# Reshaping a nanobody against a Corynebacterium excisionase family protein

The target is an excisionase family DNA-binding protein from Corynebacterium, or possibly one domain of it. The site combines helical surface with neighbouring loops.

Target sequence: MSKEHRRQERPQRLITQGDAADMLGVSVDTIRRRIADGSIRGFRVGRAVRVCEADAWRLARPIPVTD

Starting nanobody: DVQLVESGGGLVQAGGSLRLSCAASGFTFSNYLMYWGRQAPGKGREWVSGISQKGKSTAYASSVKGRFTISRDNAKNTLYLQMNNLKPEDTALYYCVKTKGRFIPAFVITEDDLYWGQGTQVTVSS

Structure prediction before any mutation:
Amino acid sequence: MSKEHRRQERPQRLITQGDAADMLGVSVDTIRRRIADGSIRGFRVGRAVRVCEADAWRLARPIPVTD
Amino acid sequence: DVQLVESGGGLVQAGGSLRLSCAASGFTFSNYLMYWGRQAPGKGREWVSGISQKGKSTAYASSVKGRFTISRDNAKNTLYLQMNNLKPEDTALYYCVKTKGRFIPAFVITEDDLYWGQGTQVTVSS
Repeated sequence: MSKEHRRQERPQRLITQGDAADMLGVSVDTIRRRIADGSIRGFRVGRAVRVCEADAWRLARPIPVTD
Repeated sequence: DVQLVESGGGLVQAGGSLRLSCAASGFTFSNYLMYWGRQAPGKGREWVSGISQKGKSTAYASSVKGRFTISRDNAKNTLYLQMNNLKPEDTALYYCVKTKGRFIPAFVITEDDLYWGQGTQVTVSS
């Protein structure tokens, strides 16, 4: 199911949609929408869709005001 | 009132180690993601590391990954950064950082939406 060109940049860690929702302070439905719009990469693991931990952190990381 | 008080900085030779602490008060610590940031002389602030509410998930800037370890003790309202194999380029003022709200910045966050500690100086000599 994964696209073949992901093997060199595959994230090392995946988390559950529930873990991502708790982390970001949003609903699981919101996480599903972020997967659908491409904001968070989703990966099928068995019958579940897990999310890229790094992508969740990209959304969670504060964006400092740059000079 | 939110307070973030960093400690544990100092002067260390390259290759050495330091452990930073951040004592947090004025909010329910365990409800928030927590972060370390730093500012090197003459440069802007940069994100260093983050840790999830229960400590299950961590993230690091590529420049420190494998050398720094973030952790938290929610019973003590304390955030930690273990820094190993320190390099001169790690020299900076290190800050404990918290967002104003629990909800994460799919909404725009500016510097006014962050609480920063006063910082603790880390100086790494070659």

Residues are numbered sequentially along each chain, without an antibody numbering scheme. Every structure and binding outcome here is computed, not measured. All swaps are in the binder, and each variant is compared with the running best.

## Tyr35Ala

Q: In CDR1, Tyr35 hydrogen-bonds to the target's Ala60 backbone and rests against Pro62. What does alanine do?

A: Predicted affinity falls, and no reliable pose emerges. Alanine lacks the ring and hydroxyl that probably anchor this spot.

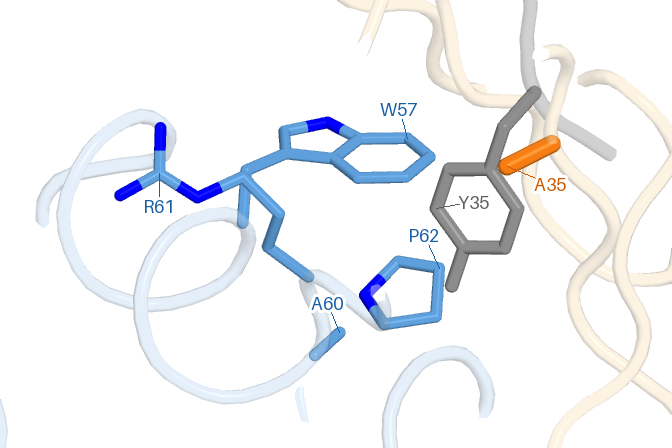
Tyr35Ala near Ala60 and Pro62, with the old side chain gray, the new one orange and target residues blue. Only one of the repeated predictions is pictured each time, with dashes for its possible hydrogen bonds; the text goes by what most predictions agree on, which may be fewer bonds.

## Tyr35Trp

Q: What about tryptophan in place of that same tyrosine?

A: It is predicted to impair binding, leaving the pose uncertain. Aromatic character alone seems insufficient; tyrosine's size or hydroxyl may matter.

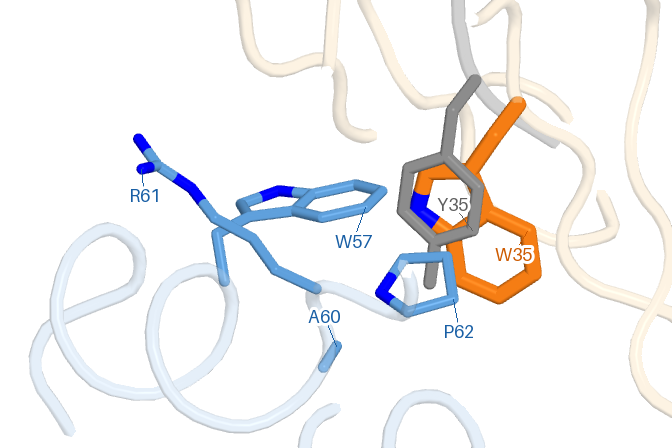
Tyr35Trp near the target's Ala60 and Pro62.

## Phe103Ser

Q: CDR3's Phe103 lies against the target's Gly25. How does serine fare?

A: It is predicted to be tolerated, without displacing the running best. Serine only grazes Leu24 and Gly25, but new binder contacts with Leu59, Pro62 and Ile63 may compensate.

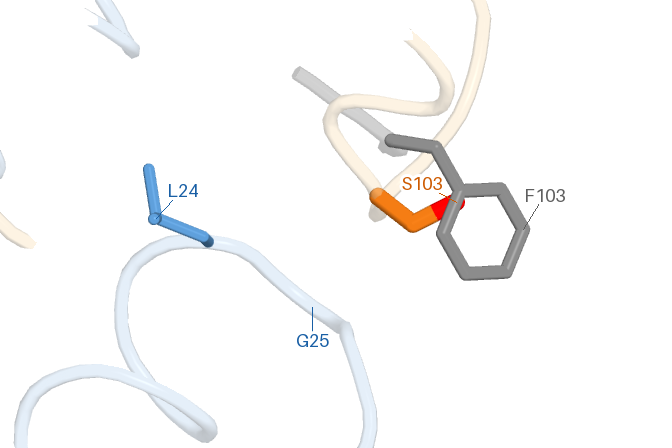
Phe103Ser beside the target's Leu24 and Gly25.

## Ser57His

Q: Ser57 in CDR2 hydrogen-bonds to the target's Glu53 and Trp57. What happens with histidine?

A: The swap is expected to reduce affinity, and the complex cannot be modelled reliably. A ring may not fit where the small hydroxyl does.

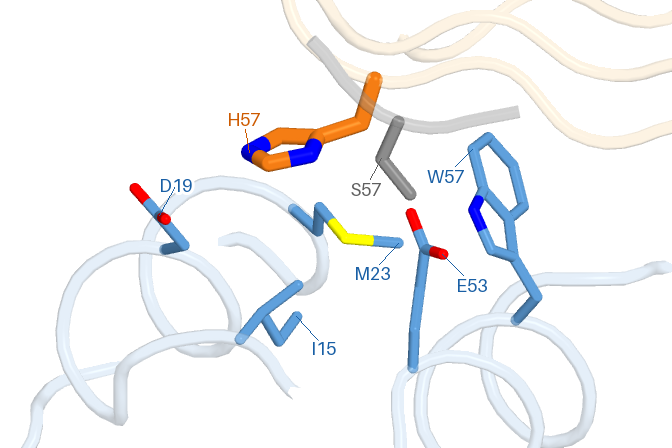
Ser57His near the target's Glu53 and Trp57.

## Ile51Val

Q: CDR2's Ile51 just brushes the target's Trp57. What does valine change?

A: Predicted affinity holds steady, and isoleucine stays. Valine is similarly peripheral, and the binder's Leu33 loses contact with Trp57 at no evident cost.

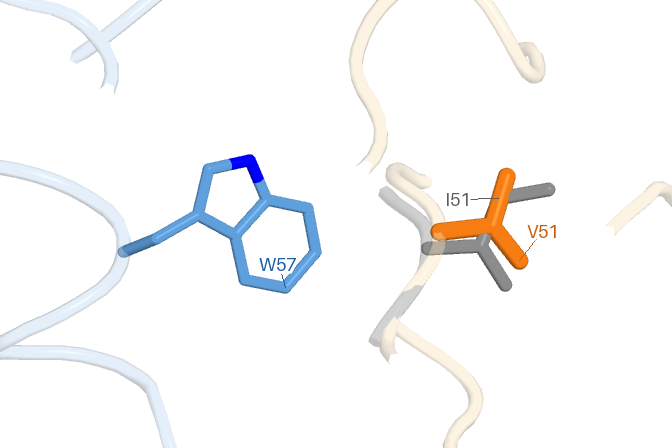
Ile51Val beside the target's Trp57.

## Ser52Met, Ile109Val and Glu111Phe

Q: CDR2's Ser52 skims the target's Trp57, while CDR3's Ile109 and Glu111 have no stable target contacts. What do these swaps do together?

A: They are predicted to boost binding and enter the running best. The pose shifts, bringing Met52 against the target's Asp19, Val109 against Pro62, and Phe111 across Pro62, Ile63 and Pro64. Both CDR3 residues form backbone hydrogen bonds with Ile63. Covering this nonpolar loop plausibly helps, though no swap can be credited alone.

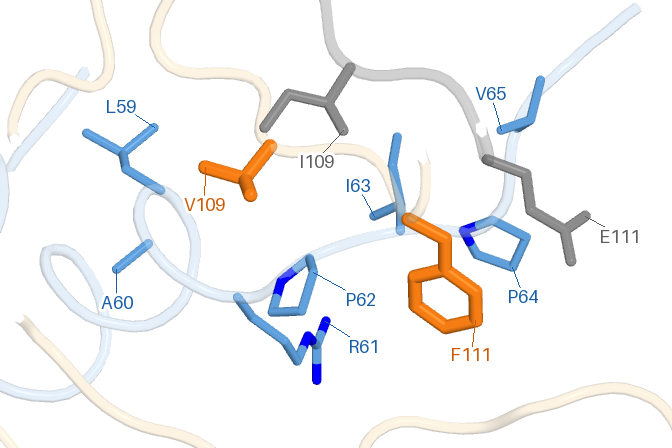
Glu111Phe and Ile109Val along the target's Pro62, Ile63 and Pro64.

## Gln53Arg, Ala59Val and Phe111Ser

Q: CDR2's Gln53 hydrogen-bonds to the target's Asp22 backbone, Ala59 meets Trp57, and Phe111 covers the proline-rich loop. How does this trio fare?

A: Predicted affinity falls sharply, with no dependable pose. Losing the phenyl ring is one possible cause, but either CDR2 swap could contribute.

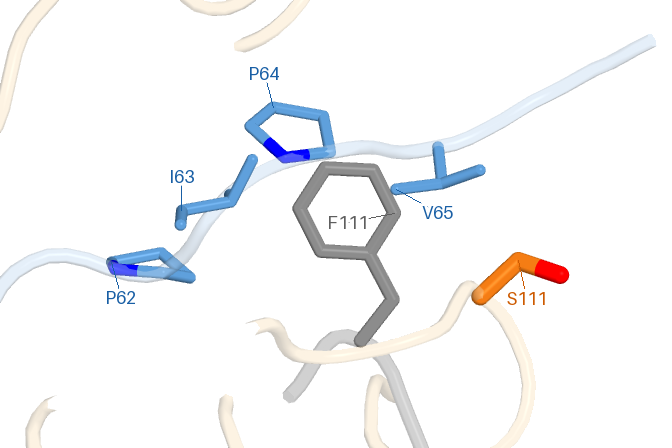
Phe111Ser by the target's Pro62, Ile63 and Pro64.

## Arg102Gln

Q: Arg102 in CDR3 makes glancing contact with the target's Leu24 and Gly25. What does neutral glutamine do?

A: It is expected to enhance affinity and is carried forward. Glutamine remains marginal, but the binder's Phe103 takes over Ile104's backbone bond and packing with Leu24, while Gln53 bonds to the target's Met23 backbone. The benefit may be indirect.

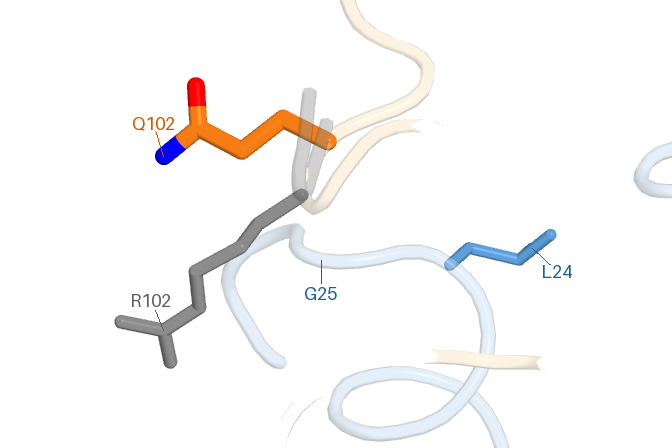
Arg102Gln beside the target's Leu24 and Gly25.

## Ile51Arg, Ile104Pro and Phe111Leu

Q: Ile51 grazes the target's Trp57, CDR3's Ile104 now meets Val26, and Phe111 spans Pro62 to Pro64. What follows from replacing them?

A: The combination is predicted to be highly damaging. In a shifted pose, Arg51 and Pro104 make only faint contact, Leu111 retains just packing against Ile63, and the binder's Lys56 loses its salt bridge to Asp19. These losses probably add up.

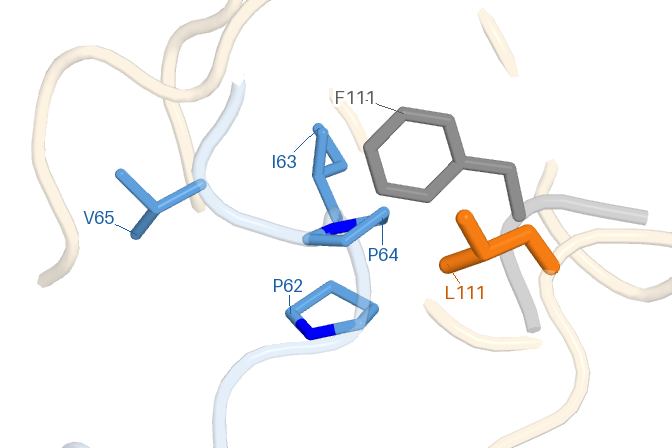
Phe111Leu by the target's Pro62, Ile63 and Pro64.

## Phe111Glu

Q: What if Phe111, lying along the target's Pro62 to Pro64, alone reverts to glutamate?

A: Predicted affinity drops steeply, and no trustworthy pose remains. This isolates position 111, where a charged side chain likely suits the nonpolar loop much less than a ring does.

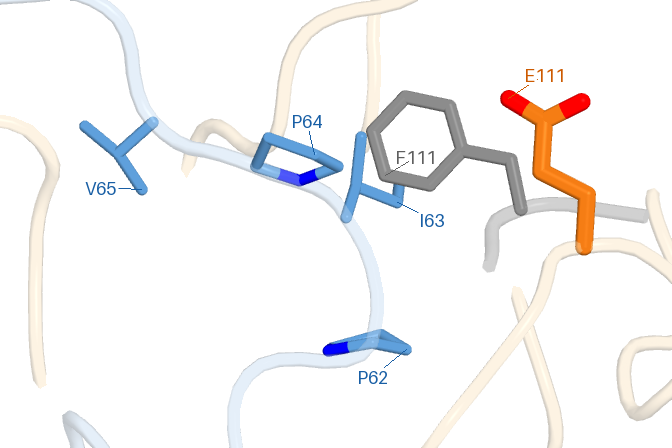
Phe111Glu by the target's Pro62, Ile63 and Pro64.

## Ser57Tyr

Q: Tyrosine also has a hydroxyl. How does it do in place of Ser57, the partner of the target's Glu53 and Trp57?

A: It is predicted to diminish binding greatly, with the pose unresolved. As with histidine, bulk is the likely problem.

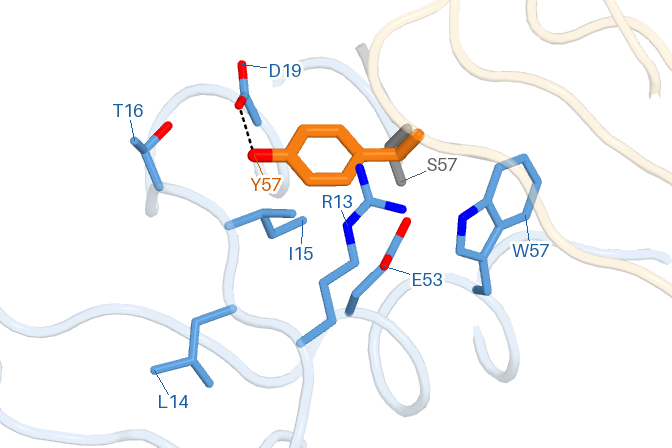
Ser57Tyr near the target's Asp19, Glu53 and Trp57.

## Leu33Ile, Phe103Tyr and Val109Ala

Q: CDR1's Leu33 contacts the target's Met23 and Trp57, Phe103 engages Leu24 and Ala60, and Val109 bonds to Ile63's backbone. What do these swaps bring?

A: They are predicted to impair binding severely, and the binder cannot be placed with confidence. Modest shape changes may disturb several patches at once, but the responsible swap is unknown.

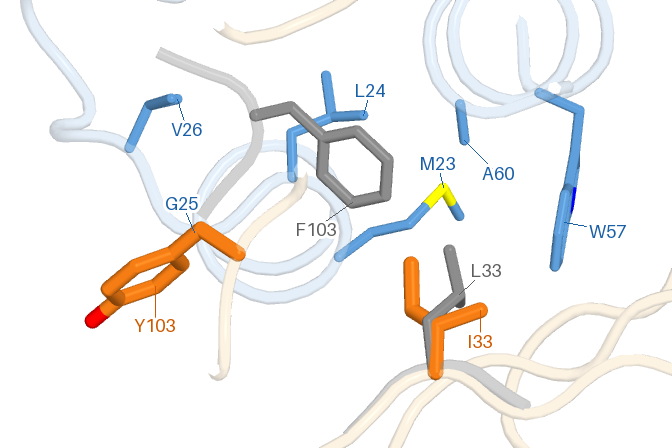
Phe103Tyr and Leu33Ile, overlaid on the earlier pose, near the target's Met23, Leu24 and Trp57.

## Val108Gly

Q: CDR3's Val108 lightly touches the target's Ile63. What does removing its side chain do?

A: Predicted affinity rises, so Gly108 joins the running best. It too only brushes Ile63, but the binder's Ile104 regains its backbone bond and packing with Leu24 as Phe103 moves to Val26. Glycine's flexibility may let CDR3 settle better.

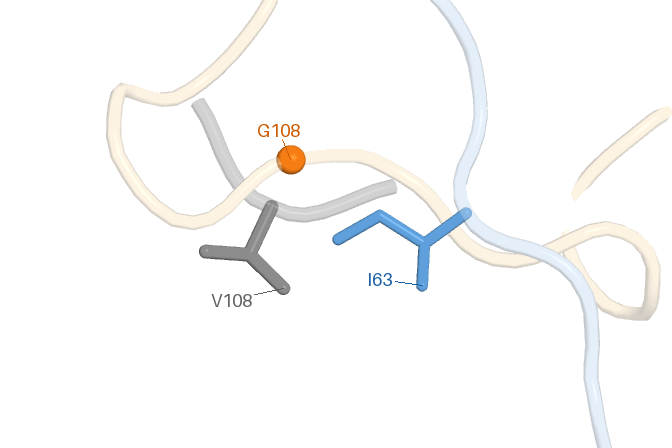
Val108Gly beside the target's Ile63.

## Asn31Asp and Lys56Arg

Q: CDR1's Asn31 has no lasting target contact, and CDR2's Lys56 forms a salt bridge with the target's Asp19. How does the pair fare?

A: It is predicted to be advantageous, and both swaps are kept. Asp31 stays off the interface while Arg56 maintains the bridge. Arginine's broad charged group may suit the carboxylate, though neither swap is tested alone.

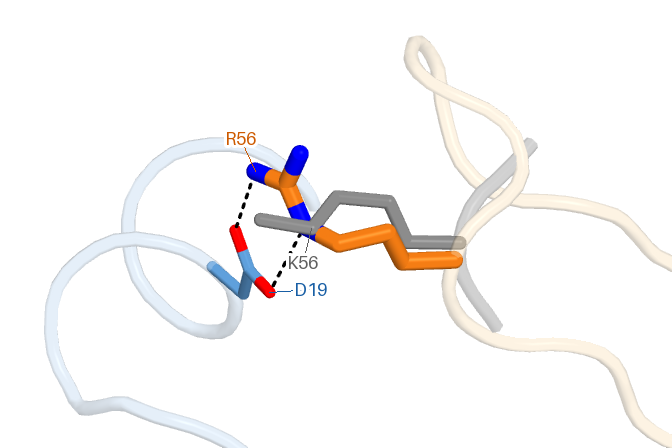
Lys56Arg with the target's Asp19.

## Ile104Gln

Q: Ile104 nestles against the target's Leu24 and bonds to its backbone. What does glutamine do here?

A: It is expected to reduce affinity. Gln104 merely skims Leu24 and Gly25, and the binder's Phe103 leaves Val26. A polar side chain probably seats CDR3 less well on this hydrophobic patch.

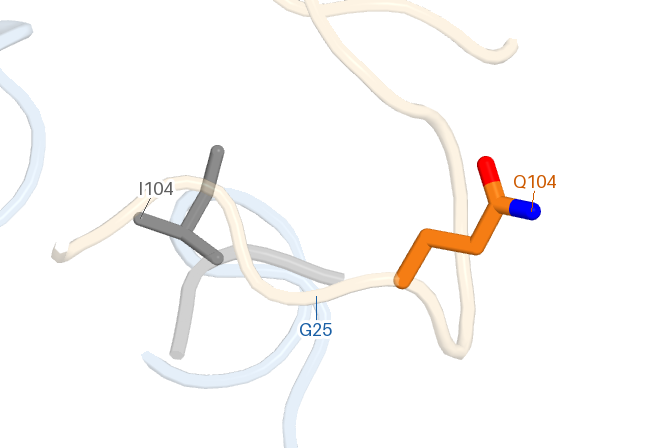
Ile104Gln near the target's Gly25, with the old binder overlaid on the new pose.

## Gln102Arg and Ile104Val

Q: Gln102 grazes the target's Met23 to Gly25, and Ile104 holds Leu24. What happens with arginine and valine?

A: Predicted affinity falls. Arg102 is peripheral, Val104 preserves the Leu24 contacts, and the binder's Lys54 even gains a salt bridge to Asp22, so contacts do not explain the decline. It fits the earlier preference for Gln102, although valine may contribute.

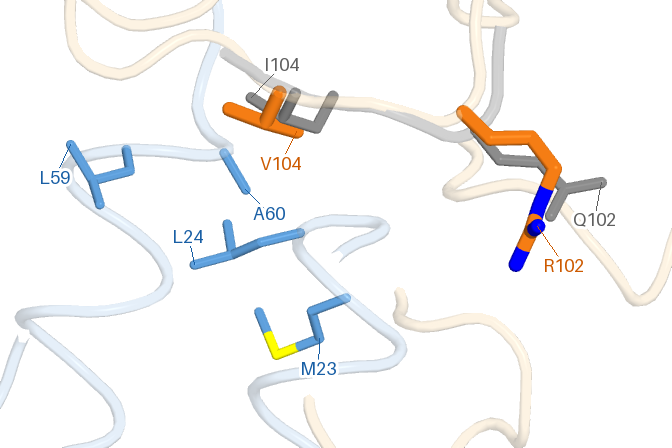
Ile104Val and Gln102Arg near the target's Met23 and Leu24.

## Ile51Leu and Phe103Ile

Q: Ile51 sits at the edge of the target's Trp57, and Phe103 rests on Val26. How do other hydrophobic residues fare?

A: Together they are predicted to diminish binding markedly. Leu51 remains marginal, Ile103 contacts Leu24 instead, and the binder's Met52 loses Met23. Either swap could be responsible, especially as the starting design is predicted to tolerate Ser103.

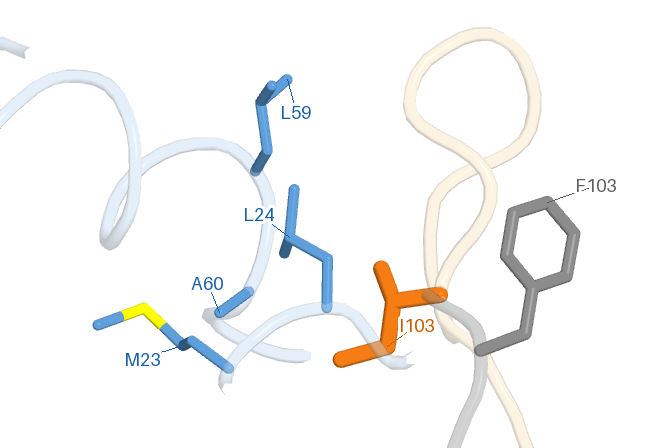
Phe103Ile near the target's Met23 and Leu24, with the old binder overlaid on the new pose.

## Leu114Val

Q: CDR3's Leu114 leans on the target's Pro62. What does shorter valine do?

A: It is predicted to be very damaging. Valine still reaches Pro62, and the binder's Tyr35 adds contact with Trp57, so the contacts leave this unexplained. Branching nearer the backbone might alter the loop's fit.

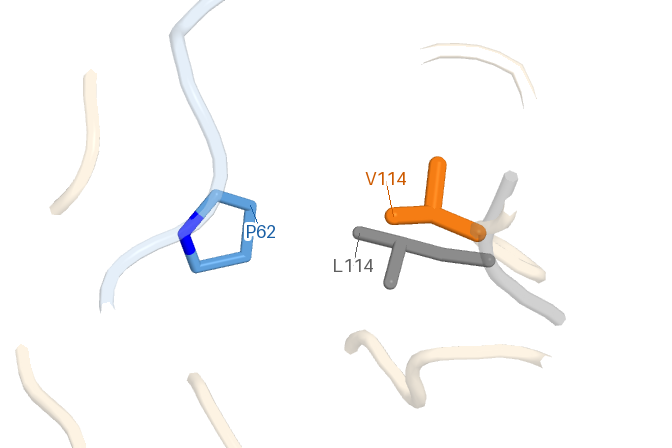
Leu114Val beside the target's Pro62.

## Lys54Ser, Ala59Met and Ala106Pro

Q: CDR2's Lys54 has no consistent target contact, Ala59 meets the target's Trp57, and CDR3's Ala106 brushes Leu59. What do these swaps change?

A: Predicted affinity is essentially unchanged, and the running best stands. Each replacement keeps its predecessor's contact pattern, suggesting some latitude here.

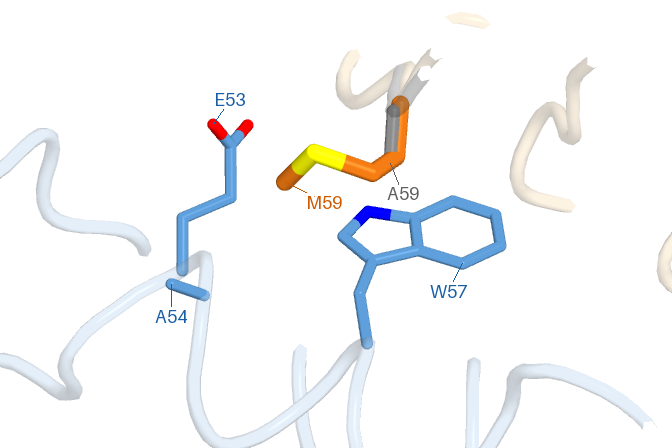
Ala59Met near the target's Glu53 and Trp57.

## The resulting design

The overall best carries Asn31Asp, Ser52Met, Lys56Arg, Arg102Gln, Val108Gly, Ile109Val and Glu111Phe. It is predicted to bind far better than the start, with a confidently modelled interface.

Final sequence: DVQLVESGGGLVQAGGSLRLSCAASGFTFSDYLMYWGRQAPGKGREWVSGIMQKGRSTAYASSVKGRFTISRDNAKNTLYLQMNNLKPEDTALYYCVKTKGQFIPAFGVTFDDLYWGQGTQVTVSS

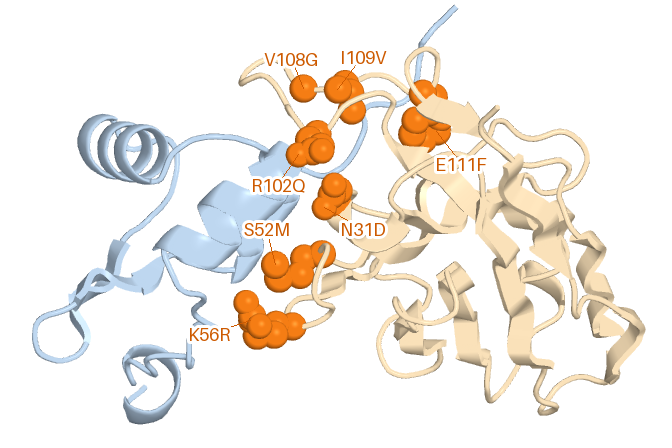
The final complex, with the target pale blue, the binder pale orange and side chains that differ from the start as orange spheres.

## What this target wants

The predictions favor nonpolar cover for the target's Pro62 to Pro64, supplied by the binder's Tyr35, framework Trp47, Val109, Phe111 and Leu114. Backbone bonds to Ile63 and Tyr35's bond to Ala60 complete this region.

Around the target's helices, they favor small, polar Ser57 for Glu53 and Trp57, a positive residue at binder position 56 for Asp19, and Gln53 for Asp22's backbone. Hydrophobic Leu33 and Met52 cover the target's Met23, Ile104 covers Leu24, and Phe103 meets Val26. Gln102 and Gly108 are favored despite little direct contact.

The predictions argue against rings at binder position 57, alanine or tryptophan at 35, glutamine at 104, glutamate at 111 and valine at 114.